# Design review: a minibinder for a YtkA-like domain

The target is the YtkA-like domain-containing protein from Halalkalibacterium halodurans.

Target sequence: MKYLMMIAVAILLVACGQTEEEQGAVEHVEQLSPIEVELLYDEEALASGENMTFDVLVTQNEAPVEDAREVIVEFWQEGAKEESDMIESTNEGDGVYRVTYEFPEDGLYFVQPHVTARDMHRMPLYELTIGEEEADQEKQTFVEYESEIIDLSLFAEDSIQADEETTLLIVVEHKDKPFTGGVLTLEIWQHEDEAHTWLDTEETDVGQYEVSHTFANAGEYHVVFHIEDDTGLHEHIHEALIVDENT

Starting binder: MSKEDLDLLEELLKEEFPSLKVEIEEDEDGVYFIFENKKGDGFDFKIFGKDNPERVFELAKQLVEQELSQ

Predicted complex (target, then binder):
Amino acid sequence: MKYLMMIAVAILLVACGQTEEEQGAVEHVEQLSPIEVELLYDEEALASGENMTFDVLVTQNEAPVEDAREVIVEFWQEGAKEESDMIESTNEGDGVYRVTYEFPEDGLYFVQPHVTARDMHRMPLYELTIGEEEADQEKQTFVEYESEIIDLSLFAEDSIQADEETTLLIVVEHKDKPFTGGVLTLEIWQHEDEAHTWLDTEETDVGQYEVSHTFANAGEYHVVFHIEDDTGLHEHIHEALIVDENT
Amino acid sequence: MSKEDLDLLEELLKEEFPSLKVEIEEDEDGVYFIFENKKGDGFDFKIFGKDNPERVFELAKQLVEQELSQ
Repeated sequence: MKYLMMIAVAILLVACGQTEEEQGAVEHVEQLSPIEVELLYDEEALASGENMTFDVLVTQNEAPVEDAREVIVEFWQEGAKEESDMIESTNEGDGVYRVTYEFPEDGLYFVQPHVTARDMHRMPLYELTIGEEEADQEKQTFVEYESEIIDLSLFAEDSIQADEETTLLIVVEHKDKPFTGGVLTLEIWQHEDEAHTWLDTEETDVGQYEVSHTFANAGEYHVVFHIEDDTGLHEHIHEALIVDENT
Repeated sequence: MSKEDLDLLEELLKEEFPSLKVEIEEDEDGVYFIFENKKGDGFDFKIFGKDNPERVFELAKQLVEQELSQ
């Protein structure tokens, strides 16, 4: 907060009878603010093969910067930075600098405005997924369950391997709403084993539960999801889980 | 800016943002900054005009704060 520092200095100067310097200090404080650069677009309209519109909003102290010396937006697909597209913007007024861009295919893209204004050059980096979400493609779904009252999915990275610690992510919905504030416990055993393993999960985000576990053996496991809350909900979901050999 | 000014600038930024790696490069008309977390995610920016090290530090600090809040 540079205005607070300049205000404090100005107060000292006033106490010493330097009113003229206080006026100059106030003007300098306003010019010391950094520019803000924001990329604006319709996230729901993102698609490959169509001209997409991106607005770069440039402000300083919440006032539009209408005279930026350079606003260029760089686009590239993941792994293809050397072949990036540099698109010059059109100054639309009110601090808005517009580009249009057609993504050639679905995938993960980086978008980087290059803004020079007010003696600063900023290049905030944005990550956009065009088409299906990358989170679904990077995590493998191992369990999917759907009923009239419970939707449940279990995810993990890559594969679930014996003797390797695996983080399990479970997403739960109750009557089409995230299941939050509840208790989710996993009961796990291999066929014919009399001993069952019990795993307590932690809700790490709304309706998302995590637990890390190391499976001792490869093979098929029985998994029971125990879903409870303080309203009387008690549900048990039986599924199978395959654990691969660690080679 | 002198070598002492650049070293102090780097030290102050490391103290202010201990979770970030900082690299500072001066050229003819300004000071270029590169910040990176342990995962390799980061950002960079440039501040033109290098005669006033206090101005450069204060702007850099605020720019980093804005980047981290996004």

Every structure and outcome here comes from computational prediction, not from an assay.

## The binder's C-terminus

Design 1 makes Q70->R at the binder's last residue. The starting binder has no reliable placement on the target, so the glutamine has no assignable partners. Against the target, the Q70->R form is predicted to perform far better, and it becomes the working design. R70 lies against target P124 and Y126 and hydrogen-bonds to the backbone of L125. Arginine probably anchors the terminus because it can both cover ring surfaces and donate a hydrogen bond.

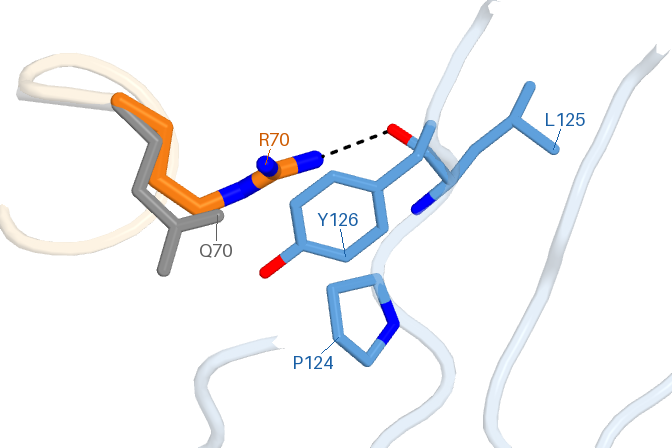
Q70->R near target P124, L125 and Y126, with the old binder overlaid on the new pose, the old side chain gray, the new one orange and target residues blue. Dashes in these pictures mark polar contacts in a single prediction; the text counts only contacts that most of the models share.

## Strand 3 and its neighbors

Design 2 makes G49->N in the loop after strand 3, where glycine has no consistent target contact. Versus the working design, this variant is predicted to be the stronger binder, and it is kept. N49 rests against target D119. The pose shifts, adding a salt bridge from binder R55 to D119 and a contact from binder E58 to target L32. A small polar side chain plausibly suits the aspartate, though the repositioning may also contribute.

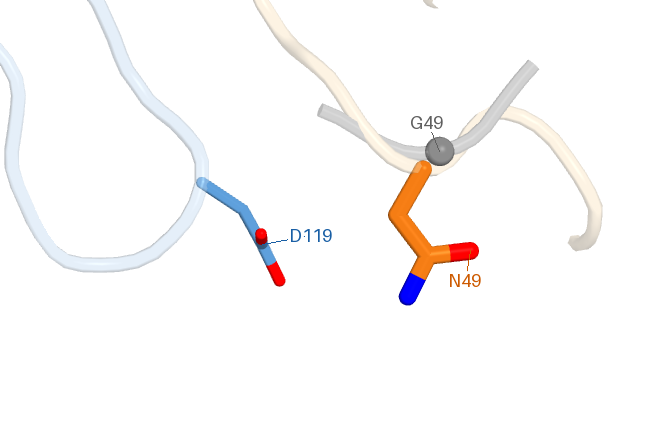
G49->N beside target D119.

Design 3 makes D44->S on strand 3, where the aspartate grazes target M123. The predicted call is reduced binding, so D44 stays. Serine grazes the same residue in a shifted pose, and the contacts do not explain the loss.

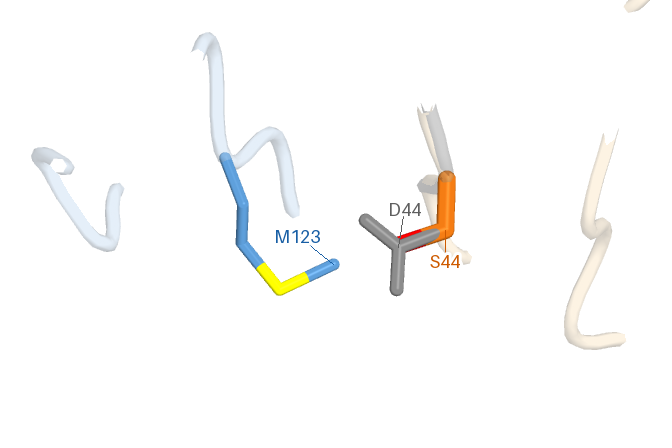
D44->S near target M123, with the old binder overlaid on the new pose.

Design 4 makes F48->L. The phenylalanine sits against target D119, M120 and H121, and its backbone hydrogen-bonds to that of D119. In the prediction, this binder underperforms the working design by a wide margin, and F48 is retained. Leucine preserves the D119 interactions but loses M120 and H121. As the pose shifts, binder L59 trades target S33 for M120, binder Q66 reaches target E36, and binder R70 loses target P124 and L125. The broad aromatic ring likely seats the strand in a way that also positions the terminus.

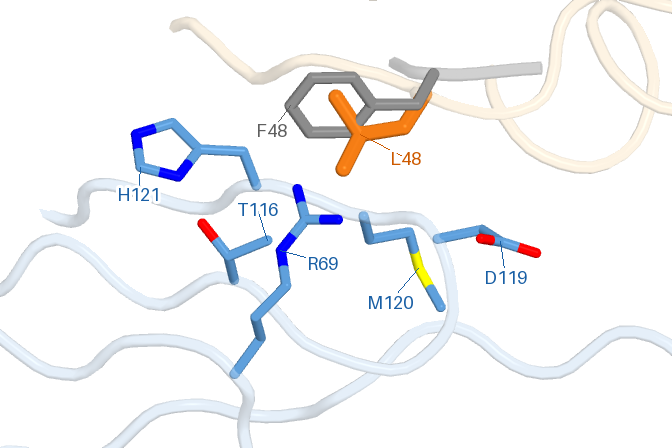
F48->L with target R69, T116, D119, M120 and H121.

Design 5 combines D44->F + F45->M + P53->K. Binder D44 brushes target M123, binder F45 brushes target H121, R122 and M123, and P53 in binder helix 2 has no regular partner. Against the target, this form is expected to perform worse than the working design, and it is dropped. In a different pose, F44 meets target M123 and V143 and makes a backbone hydrogen bond to R122. M45 meets target P34, M120 and R122, while K53 stays unengaged. The new contacts may come at the expense of a better arrangement, but no single replacement can be blamed.

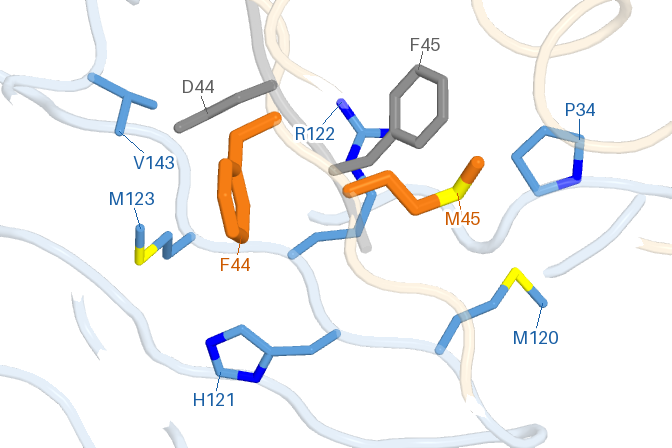
D44->F + F45->M near target P34, M120 to M123 and V143, with the old binder overlaid on the new pose.

## Helix 2 and the loop at position 39

Design 6 makes Q66->L in helix 2, where glutamine hydrogen-bonds to target R122. Versus the working design, the variant is modelled as the stronger binder and is carried forward. L66 fits against target P34, E36 and R122. In the shifted pose, binder L59 gains target M120, while binder E58 and L59 both leave target L32. Nonpolar contact with the proline and the carbon stems of the charged residues seems worth more than the hydrogen bond.

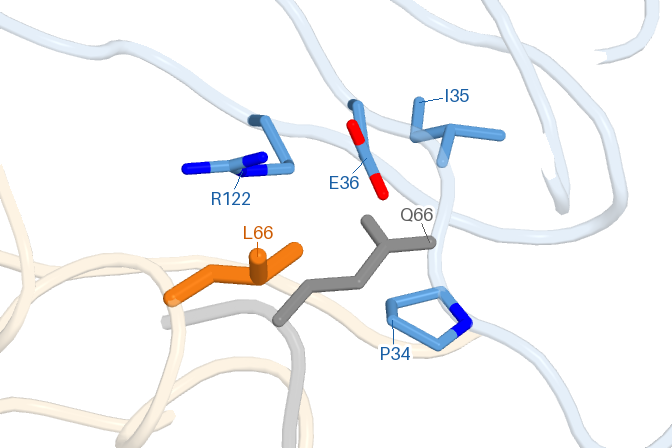
Q66->L with target P34, I35, E36 and R122.

Design 7 makes K39->Y at a loop lysine that only skims target S153. The predicted call is sharply reduced binding, so K39 stays. The variant has no dependable pose, which leaves no contacts to explain such a large effect.

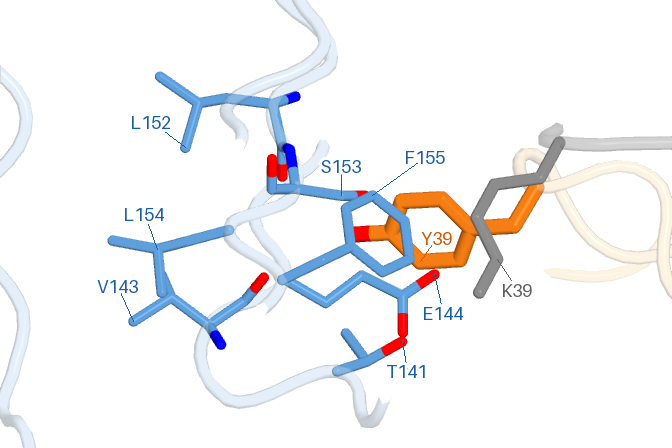
K39->Y near target V143, E144 and S153, with the variant overlaid on the earlier pose.

Design 8 combines S19->D + Q62->A + L63->Q. Binder S19 is a loop residue with no lasting contact. In helix 2, Q62 hydrogen-bonds to the backbone of target L32 and touches P34, while L63 lies against target P34, M120 and R122. The binder is computed to fall far short of the working design, and all three replacements are discarded. It can no longer be placed reliably. Losing the Q62 bond or putting a polar amide on a largely nonpolar patch could be responsible, but the effects are not separated.

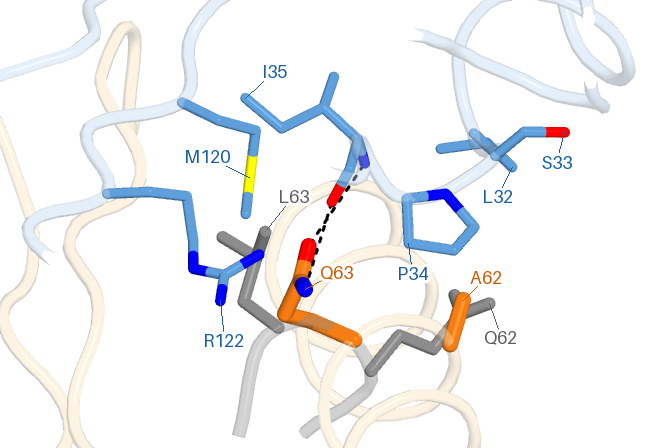
Q62->A + L63->Q with target L32 to I35, M120 and R122.

Design 9 combines L12->W + R55->Q + L63->I. Binder L12, in helix 1, has no consistent partner, R55 forms a salt bridge with target D119, and L63 covers target P34, M120 and R122. Against the target, this form is predicted to perform better, and it becomes the working design. I63 keeps the leucine's partners, and neither W12 nor Q55 holds a target contact. The pose shifts, and binder N49 now hydrogen-bonds to D119, perhaps compensating for the lost salt bridge. The credit belongs to the combination.

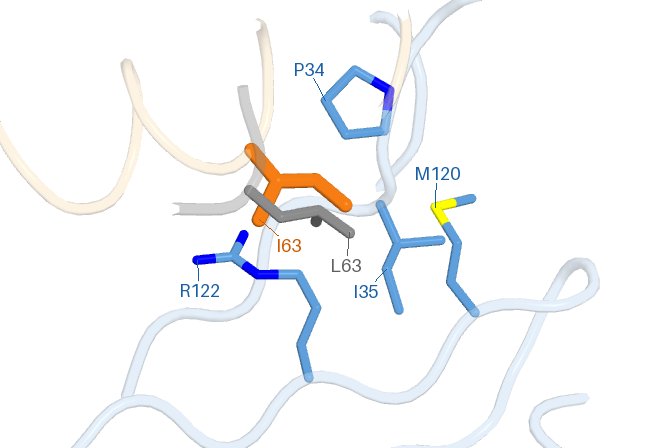
L63->I with target P34, I35, M120 and R122.

Design 10 makes L59->D, where the helix 2 leucine contacts target S33, P34 and M120. Versus the working design, the variant is expected to be a much weaker binder, and L59 stays. No trustworthy pose emerges. Burying a carboxylate against proline and methionine would probably cost it its water without offering a countercharge.

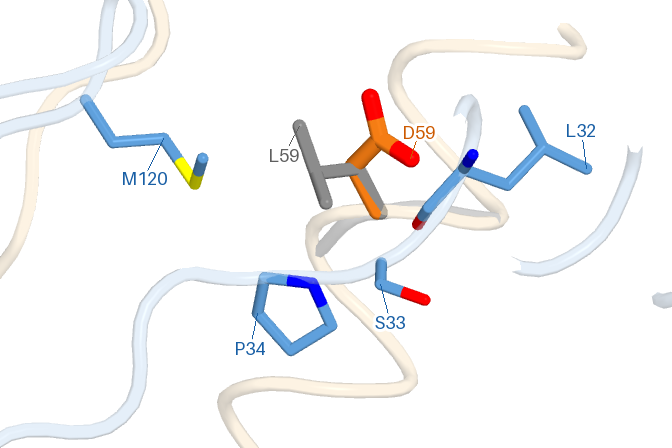
L59->D near target L32, S33, P34 and M120, with the variant overlaid on the earlier pose.

## The binder's sheet

Design 11 makes F45->Y on strand 3, where the ring now leans on target R122. The predicted call is a large loss of binding, so F45 is retained. Tyrosine still reaches R122, but the binder adopts a different pose. The added hydroxyl may be hard to accommodate in the previous arrangement, although the contacts do not show why.

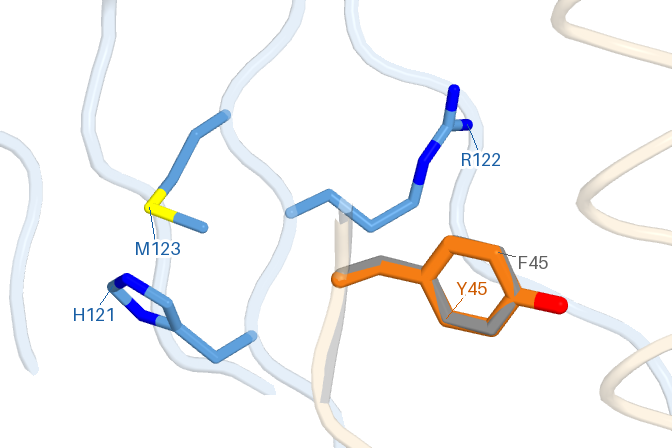
F45->Y near target H121, R122 and M123, with the old binder overlaid on the new pose.

Design 12 makes I34->T on binder strand 2, at a position with no persistent target contact. As modelled, the binder performs like the working design, which stays unchanged. The pose shifts, but threonine also finds no partner, which probably explains the tolerance.

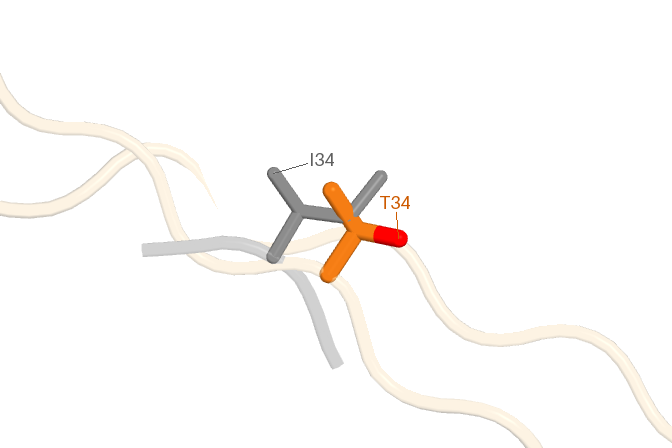
I34->T, with no target residue near enough to draw.

## The loops and helix 1

Design 13 combines L20->H + K39->Y + N52->D, all at binder loop positions that currently lack a stable target contact. Against the target, this form is predicted to perform on a par with the working design and is not adopted. The pose shifts, and none of the new residues engages the target. K39->Y alone is very costly in design 7, so its effect apparently depends on the rest of the sequence, whether the accompanying replacements or those from design 9.

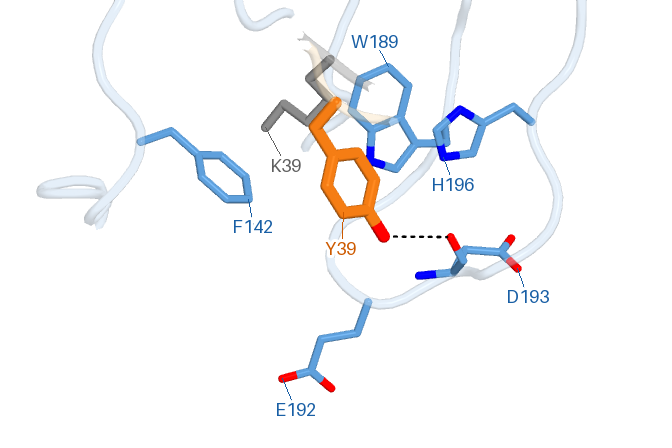
K39->Y near target F142, W189, E192, D193 and H196, with the old binder overlaid on the new pose.

Design 14 makes E11->A in helix 1, where glutamate has no regular target partner. Versus the working design, the variant is computed to be an equally good binder, and E11 stays. Alanine is likewise unengaged in a shifted pose, suggesting that this charge matters little to the interface.

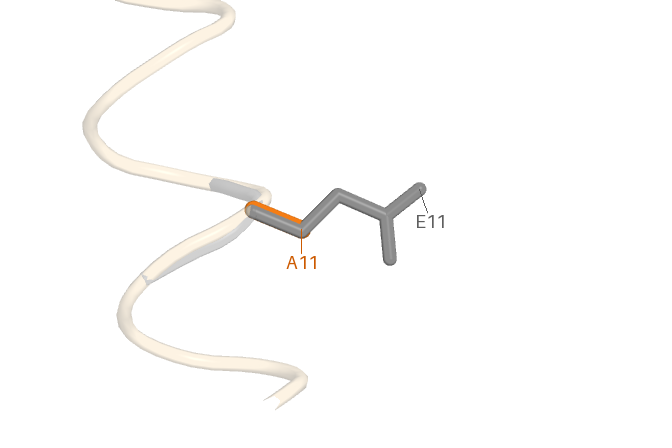
E11->A, with the old binder overlaid on the new pose and no target residue near enough to draw.

Design 15 makes K39->S at the loop lysine, which has no sustained target contact. The predicted call is essentially unchanged binding, so the working design stands. The pose shifts and serine gains no partner, which suggests that lysine is dispensable here in this background.

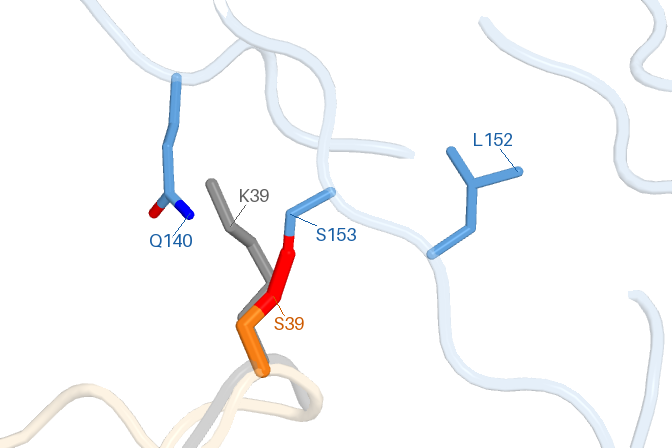
K39->S near target Q140, L152 and S153, with the old binder overlaid on the new pose.

## The whole interface

Design 9 is the best overall, with a confidently modelled interface and far better predicted binding than the start. It carries L12->W + G49->N + R55->Q + L63->I + Q66->L + Q70->R.

Final binder: MSKEDLDLLEEWLKEEFPSLKVEIEEDEDGVYFIFENKKGDGFDFKIFNKDNPEQVFELAKQIVELELSR

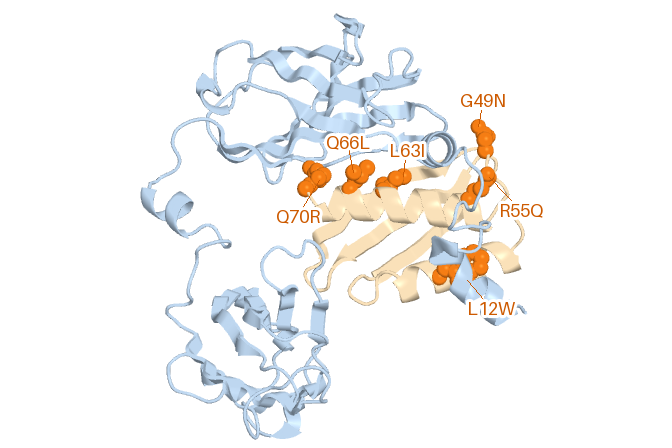
The final complex, with the target pale blue, the binder pale orange and side chains that differ from the start as orange spheres.

The predictions favor a binder that pairs strand 3 with the target backbone, binder K46 to target H121 and binder F48 to target D119. They prefer phenylalanine at binder positions 45 and 48, a small hydrogen-bonding side chain such as N49 beside target D119, and arginine at 70 to reach target P124 and L125.

On helix 2, they favor aliphatic side chains at 59, 63 and 66 over the target patch formed by P34, M120 and R122. Around these, binder Q62 hydrogen-bonds to the backbone of target L32, binder E58 touches L32, binder E67 forms a salt bridge with target R122, and binder Y32 on strand 2 contacts target M123. None of these surrounding residues is tested on its own.

The predictions argue against aspartate at binder position 59, leucine at 48, tyrosine at 45 and serine at 44, and they suggest caution in removing Q62 while making 63 polar. Binder positions 11, 20, 34 and 52 tolerate the replacements tried without evident benefit. Position 39 shows that even a peripheral residue needs rechecking when the surrounding sequence changes.